Researcher: The target is the nicking enzyme V.NaeI (Vsr) from Lentzea aerocolonigenes: MSDKSSRAAARARAHASGTYPAPLNAGRSRNMQANRRSGTKPEAALRSALFKLGYRYRKDFLLRLGDGVKVKPDIVFTARKVAVFIDGCFWHVCPDHGRQPTTNEWYWSPKLRRNVERDRTVNQSLTNAGWRVLRVWEHEELQDAVAAVVDTLHHLEHGFDTSAED

The starting nanobody is: DVQLVESGGGLVQAGGSLRLSCAASGFTFSEYYMYWGRQAPGKGREWVSDISTSGGQTWYASSVKGRFTISRDNAKNTLYLQMNNLKPEDTALYYCVKDTLHDSSEDTDVWGQGTQVTVSS

The two are predicted to dock like this:
Amino acid sequence: MSDKSSRAAARARAHASGTYPAPLNAGRSRNMQANRRSGTKPEAALRSALFKLGYRYRKDFLLRLGDGVKVKPDIVFTARKVAVFIDGCFWHVCPDHGRQPTTNEWYWSPKLRRNVERDRTVNQSLTNAGWRVLRVWEHEELQDAVAAVVDTLHHLEHGFDTSAED
Amino acid sequence: DVQLVESGGGLVQAGGSLRLSCAASGFTFSEYYMYWGRQAPGKGREWVSDISTSGGQTWYASSVKGRFTISRDNAKNTLYLQMNNLKPEDTALYYCVKDTLHDSSEDTDVWGQGTQVTVSS
């Protein structure tokens, strides 16, 4: 119960805000890179889980938005206009595992700031084009990520007014 | 192949101005953030300034803010750095750099060959 509430709060922060400092050292994020070396990518796990539940979606579907922005979300529900991104903790500066780098700070500090700003631009462009955007952190439990996607889809099916979220 | 060709460097007296240019080819210039880096003799590299895809947002290192202006012309695939009130501390090899897209571990930044700026006291 409380673990789900904590992760829901983390998802809400990732969904609503965007700018905390980068990790202190890119190489020091070994645990996240070790997950990649285990051979199971978070996006593959989430896609498989949704597919087994009966959901159908496009992966790696290129969206061309107005203003020249193009983006390839990890999961796309085209009919419902839902775009799902799975954000790496280091590259997107997650609140729990993001760290300000101390090695090559001249390179990494501005690099990670640009990544965060780019995320905001993509989210805004998608929203302006009528898409619901969901971002989940790679560190989140699979079941929580699945629930977030399902809740987003059910919210749209039940006609809840998403424009009132502020 | 991505190519970045800097020009406009040279020798200038302290207090002077230079405008650097970077001609870009081999990629869709308007889709990428761009930045300038520099490296002074015997010192490490330093980030100088970056600019968003449209040019609507710019950022500067504290050492150059108020003196340098980054800009871009997406129709000409060109990045610029206007450098005013130059100081001897600005002496460096200046690099034009193409940023990566944040979600690709296969991408790396692409650096130009650099253009030398030398500021005499």
């Amino acid at each position: 119960m409380s673990d789900k509430s904590s992760r829901a709060a983390a998802r809400a922060r990732a969904h609503a805000s965007g700018t905390y400092p980068a990790p202190l050292n890119a190489g020091r994020s070994r645990n996240m890179q070790a997950n990649r070396r285990s051979g199971t990518k978070p996006e593959a796990a989430l896609r498989s889980a949704l597919f087994k539940l009966g959901y159908r979606y496009r992966k790696d579907f290129l969206l061309r938005l107005g203003d020249g922005v193009k983006v390839k979300p990890d999961i796309v529900f085209t009919a419902r206009k839902v775009a799902v991104f799975i954000d790496g903790c280091f590259w997107h500066v997650c609140p729990d595992h993001g760290r300000q780098p101390t090695t090559n700070e001249w390179y990494w500090s501005p690099k990670l700031r640009r990544n965060v700003e780019r995320d905001r631009t993509v989210n805004q462009s998608l929203t302006n084009a009528g898409w619901r955007v969901l971002r989940v952190w790679e560190h989140e439990e699979l079941q929580d990520a699945v629930a977030a996607v399902v809740d987003t889809l059910h919210h749209l099916e039940h006609g809840f007014d998403t424009s009132a979220e502020d | 192949d991505v190519q970045l060709v800097e020009s406009g460097g040279g020798l200038v007296q302290a207090g002077g101005s230079l405008r650097l240019s970077c001609a870009a080819s081999g990629f869709t210039f308007s889709e990428y953030y761009m930045y300038w880096g520099r490296q002074a003799p015997g010192k490490g590299r330093e980030w100088v300034s970056d600019i968003s895809t449209s040019g609507g947002q710019t950022w500067y290192a504290s050492s150059v803010k108020g003196r340098f202006t980054i800009s871009r012309d997406n129709a000409k695939n060109t990045l610029y750095l206007q450098m005013n009130n130059l100081k001897p501390e600005d002496t460096a090899l200046y690099y034009c750099v193409k940023d990566t897209l944040h979600d690709s571990s296969e991408d790396t930044d692409v650096w130009g060959q650099g253009t030398q700026v030398t500021v005499s006291s």

Where does it sit?

Modeller: Numbering each chain sequentially, it covers a helical, largely basic target stretch from Trp106 to Asp119, and reaches target Lys70 and His92. All structures and outcomes here are computed, not measured.

Researcher: Binder Gln57 grazes target Glu117, while binder Thr108 has no stable partner. Do Gln57→Val and Thr108→Phe weaken binding?

Modeller: Probably, by the prediction. Val57 still only grazes Glu117, and Phe108 lies against target Arg11 and Tyr20. Neither replacement can be blamed alone, and the start remains our reference.

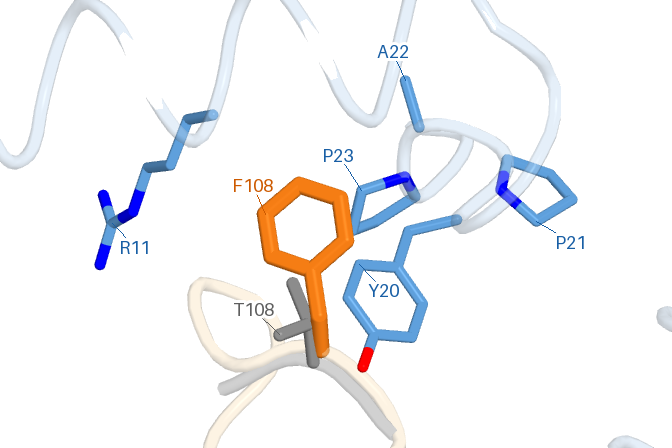
Thr108→Phe near target Arg11 and Tyr20, with the old side chain gray, the new orange and target residues blue. Only one of the repeated predictions is pictured each time, with dashes for its possible hydrogen bonds; the discussion ignores those that don't recur across predictions.

Researcher: Then Thr108→Val alone, in CDR3: tighter, looser or the same?

Modeller: About the same, as modelled. Val108 meets target Tyr20 and binder Arg45 reaches target Gly18 and Thr19, without evident benefit.

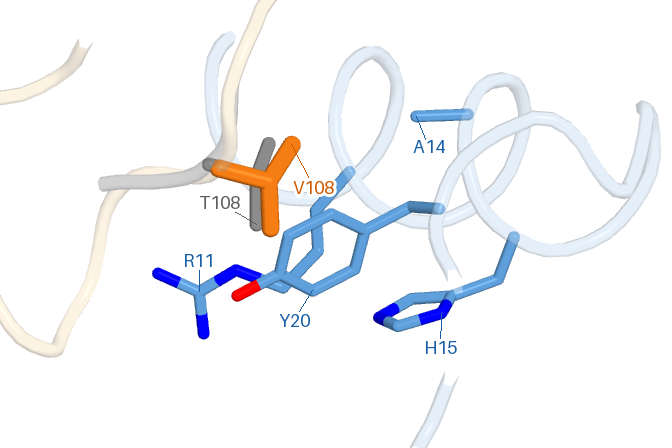
Thr108→Val near target Arg11 and Tyr20.

Researcher: Binder Trp59 rests on target Arg113 and Glu117; binder Asp109 hydrogen-bonds to target Tyr107 and pairs with Lys111. With Trp59→Asp and Asp109→Thr, does it hold as well?

Modeller: No, it is predicted to hold far less well, with no reliable placement. Losing aromatic packing, a salt bridge or both could explain that.

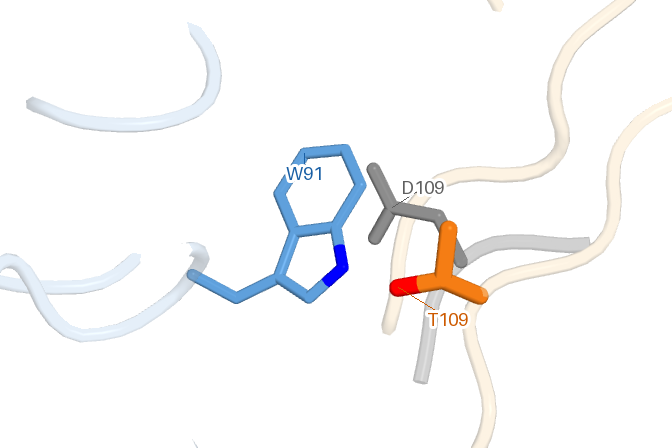
Asp109→Thr with target Trp91.

Researcher: Binder Tyr32, in CDR1, has no lasting target contact. Is Tyr32→Gly weaker?

Modeller: Yes, far weaker in the prediction, and its docking is uncertain. Contacts don't explain this; perhaps the ring supports the loop and glycine lets it flex.

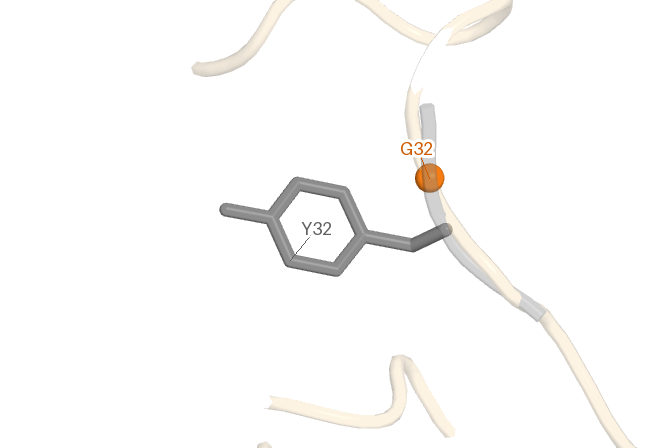
Tyr32→Gly, with no target residue close enough to draw.

Researcher: Binder Leu101, in CDR3, brushes target Arg118. What is the verdict on Leu101→Tyr, with Thr108→Ile at that unengaged position?

Modeller: Predicted tighter, so this mutant becomes the reference. Tyr101 packs against target Arg118 and Val122 and hydrogen-bonds to Asp119, while Ile108 meets target Arg11 and Tyr20. Binder Asp107 gains a salt bridge to target Arg7. Tyrosine's ring and hydroxyl plausibly suit this mixed surface, though its contribution isn't isolated.

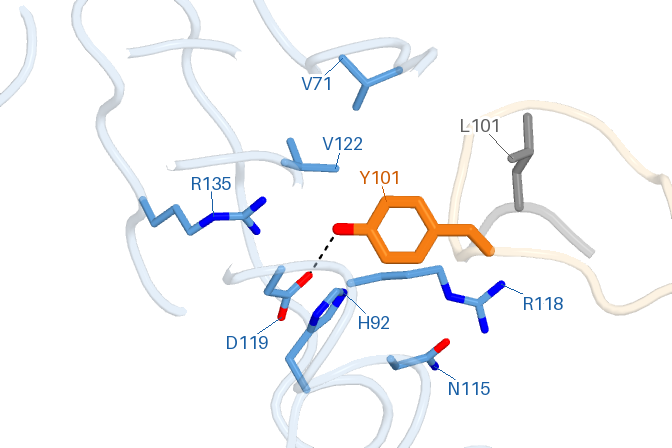
Leu101→Tyr among target Arg118, Asp119 and Val122.

Researcher: Does Asp107→Leu, replacing that partner of target Arg7, hold on as well?

Modeller: Probably less well, as computed. Leu107 only skims target Gln33, and binder Ile108 leaves target Arg11. Losing the charge may outweigh new contacts elsewhere.

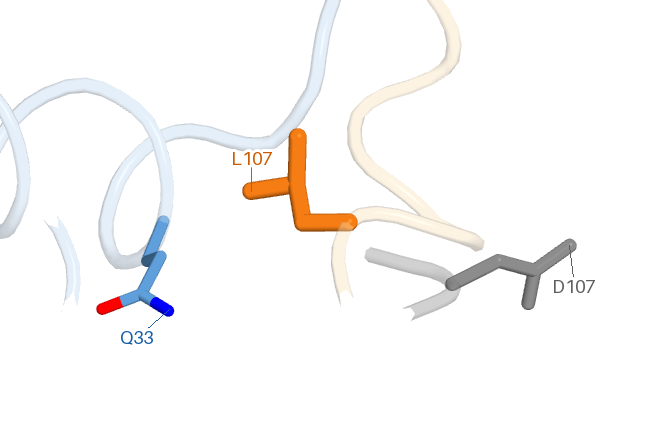
Asp107→Leu near target Gln33.

Researcher: Does Asp107→Trp, at the same salt bridge, weaken binding?

Modeller: Yes, predicted binding is weaker. Trp107 finds no stable partner, and binder Asp103 comes near target Asp74, a like charge. Both hydrophobic replacements suggest an acid suits binder position 107.

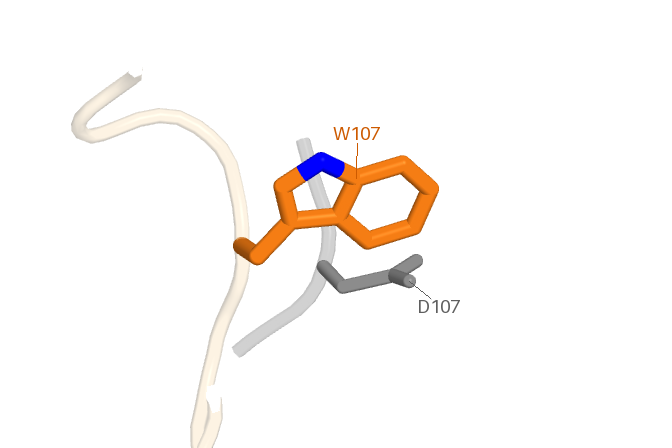
Asp107→Trp, with no target residue close enough to draw.

Researcher: Binder Asp99, in CDR3, bridges to target Lys111, Arg114 and Arg118; binder Ile108 touches target Arg11 and Tyr20. Asp99→Glu with Ile108→Thr: tighter, looser or unchanged?

Modeller: Far looser in the model, with no dependable arrangement. Thr108 was compatible with docking at the start, so I suspect glutamate is too long for that basic cluster.

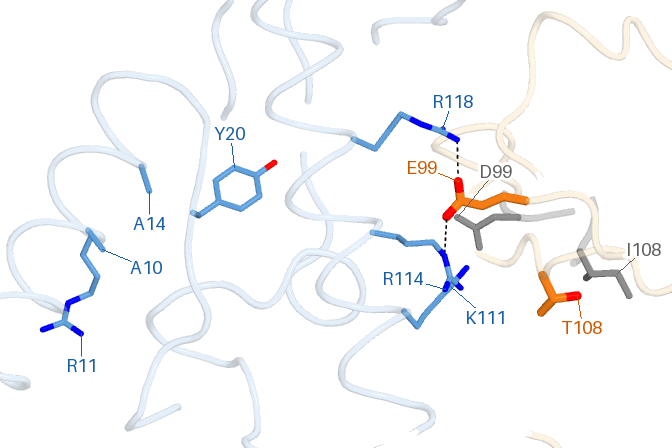
Asp99→Glu and Ile108→Thr with target Arg11, Tyr20, Lys111, Arg114 and Arg118.

Researcher: Back to the binder aspartate paired with target Arg7: does Asp107→Glu keep its grip?

Modeller: Yes, and the predicted grip is slightly better, making this the reference. Glu107 merely brushes target Tyr20, so negative charge near a basic target may matter more than that particular bridge.

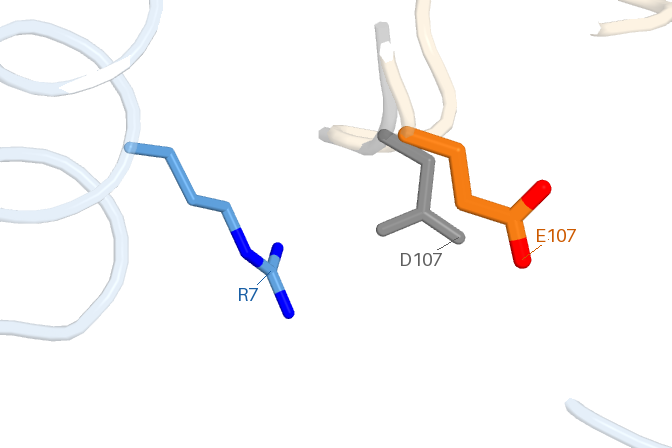
Asp107→Glu near target Arg7.

Researcher: Binder Asp99 faces the basic cluster, and binder Glu106 leans on target Arg7. Do Asp99→Arg and Glu106→Ala weaken things?

Modeller: Yes, the mutant is predicted far weaker, without a trustworthy pose. Arginine would probably repel the cluster, although Ala106 may contribute.

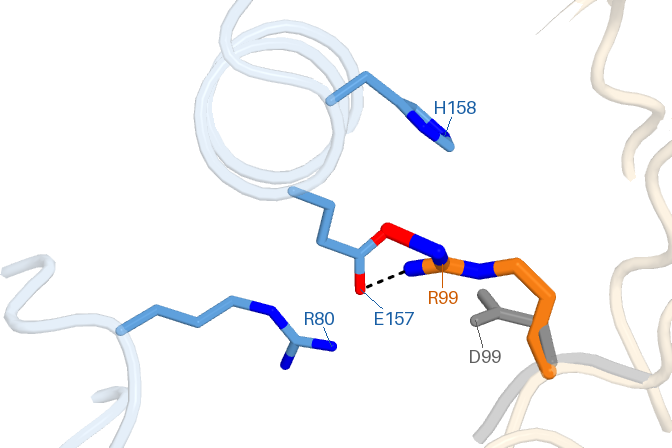
Asp99→Arg with target Arg80, Glu157 and His158.

Researcher: Binder Trp59 covers target Arg113 and Glu117, and binder Glu106 still touches target Arg7. Your verdict on Trp59→Gln with Glu106→Tyr?

Modeller: Far tighter, as predicted, and both enter the reference. Gln59 keeps the Arg113 contact, and Tyr106 hydrogen-bonds to target Glu43. Binder Gln57 now packs against target Glu117, and binder Tyr32 against target Lys70, though binder Glu31 loses its bridge to that lysine. Tyrosine may suit Glu43 where glutamate would repel it, but the credit can't be divided.

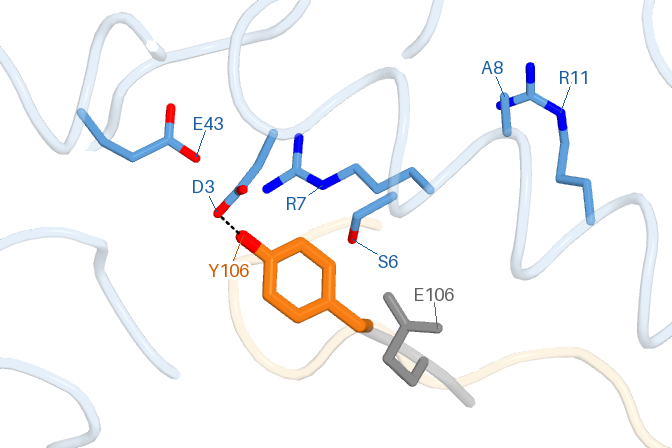
Glu106→Tyr near target Arg7, Arg11 and Glu43.

Researcher: Binder Asp50, in CDR2, forms salt bridges with target Arg113 and Arg114. Does Asp50→Ile hold as well?

Modeller: No, far less well by prediction, and no convincing complex emerges. Isoleucine presumably leaves those arginines without their countercharge.

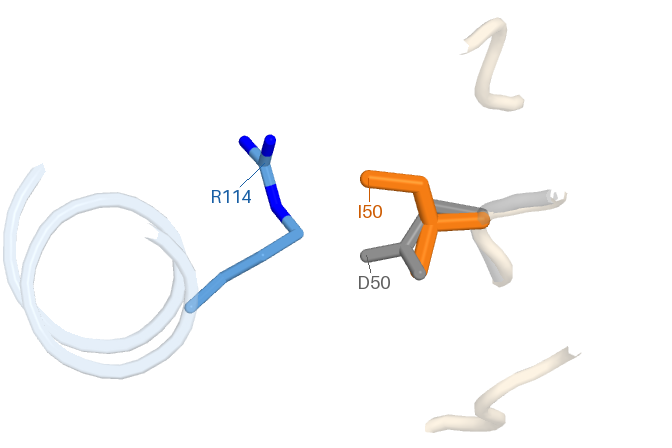
Asp50→Ile near target Arg114.

Researcher: Binder Ser104, in CDR3, hydrogen-bonds to the target backbone at Lys72 and Pro73 and touches Asp74. Is Ser104→Leu weaker?

Modeller: Yes, modelled binding is far weaker. Leu104 lies against target Val71 and Lys72 without those hydrogen bonds. A small hydroxyl side chain seems to fit this backbone better.

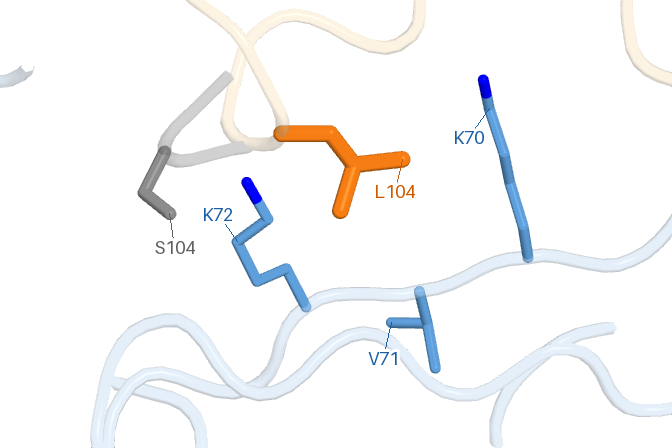
Ser104→Leu beside target Lys70, Val71 and Lys72.

Researcher: Next to that serine, binder Asp103 touches target Val71 and bonds to the backbone of Lys72. Asp103→Glu with Ser104→Trp: tighter, looser or the same?

Modeller: Far looser, as computed. Glu103 bonds to target His92 but approaches the target acids Asp74 and Asp87, while Trp104 moves to target Lys70. Repulsion and bulk may both disturb the loop.

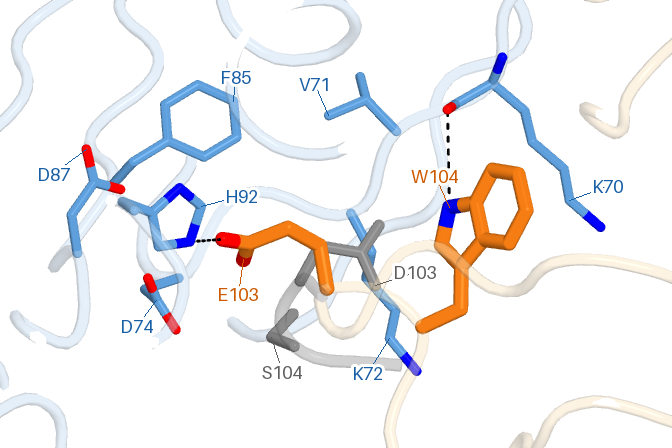
Asp103→Glu and Ser104→Trp among target Lys70, Asp74, Asp87 and His92.

Researcher: Which design ranks highest overall?

Modeller: The one carrying Trp59→Gln, Leu101→Tyr, Glu106→Tyr, Asp107→Glu and Thr108→Ile. It is predicted to bind far better than the start, with a confidently modelled interface: DVQLVESGGGLVQAGGSLRLSCAASGFTFSEYYMYWGRQAPGKGREWVSDISTSGGQTQYASSVKGRFTISRDNAKNTLYLQMNNLKPEDTALYYCVKDTYHDSSYEIDVWGQGTQVTVSS

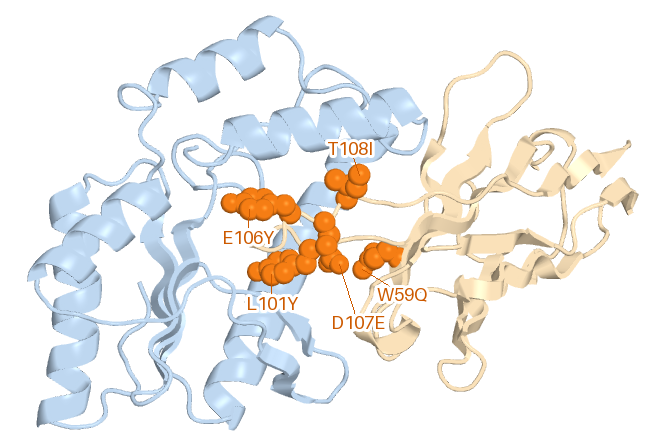
The final complex, target pale blue and binder pale orange, with side chains that differ from the start as orange spheres.

Researcher: So what does this target want from a binder?

Modeller: The predictions favor short acids against its basic helix: binder Asp50 at target Arg113 and Arg114, binder Asp99 at target Lys111 and Arg114, and binder Asp109 at that same lysine. Aromatics surround them, with binder Tyr33 and Tyr35 on target Arg114, and framework Trp47 and Trp111 on target Pro110 and Trp106 respectively.

In the binder's CDR3, they favor Tyr101 packing and hydrogen-bonding around target Asp119, small Ser104 against the target backbone, and an acid at 107, which pairs with target Lys70 in the final model. Binder Gln59 and Tyr106 are favored as a pair.

They disfavor removing the binder's acid at 50, putting bulk at 104 or glycine at 32, and probably lengthening or reversing the charge at 99. Extra hydrophobic contact alone, as with binder Val108, brings no predicted gain.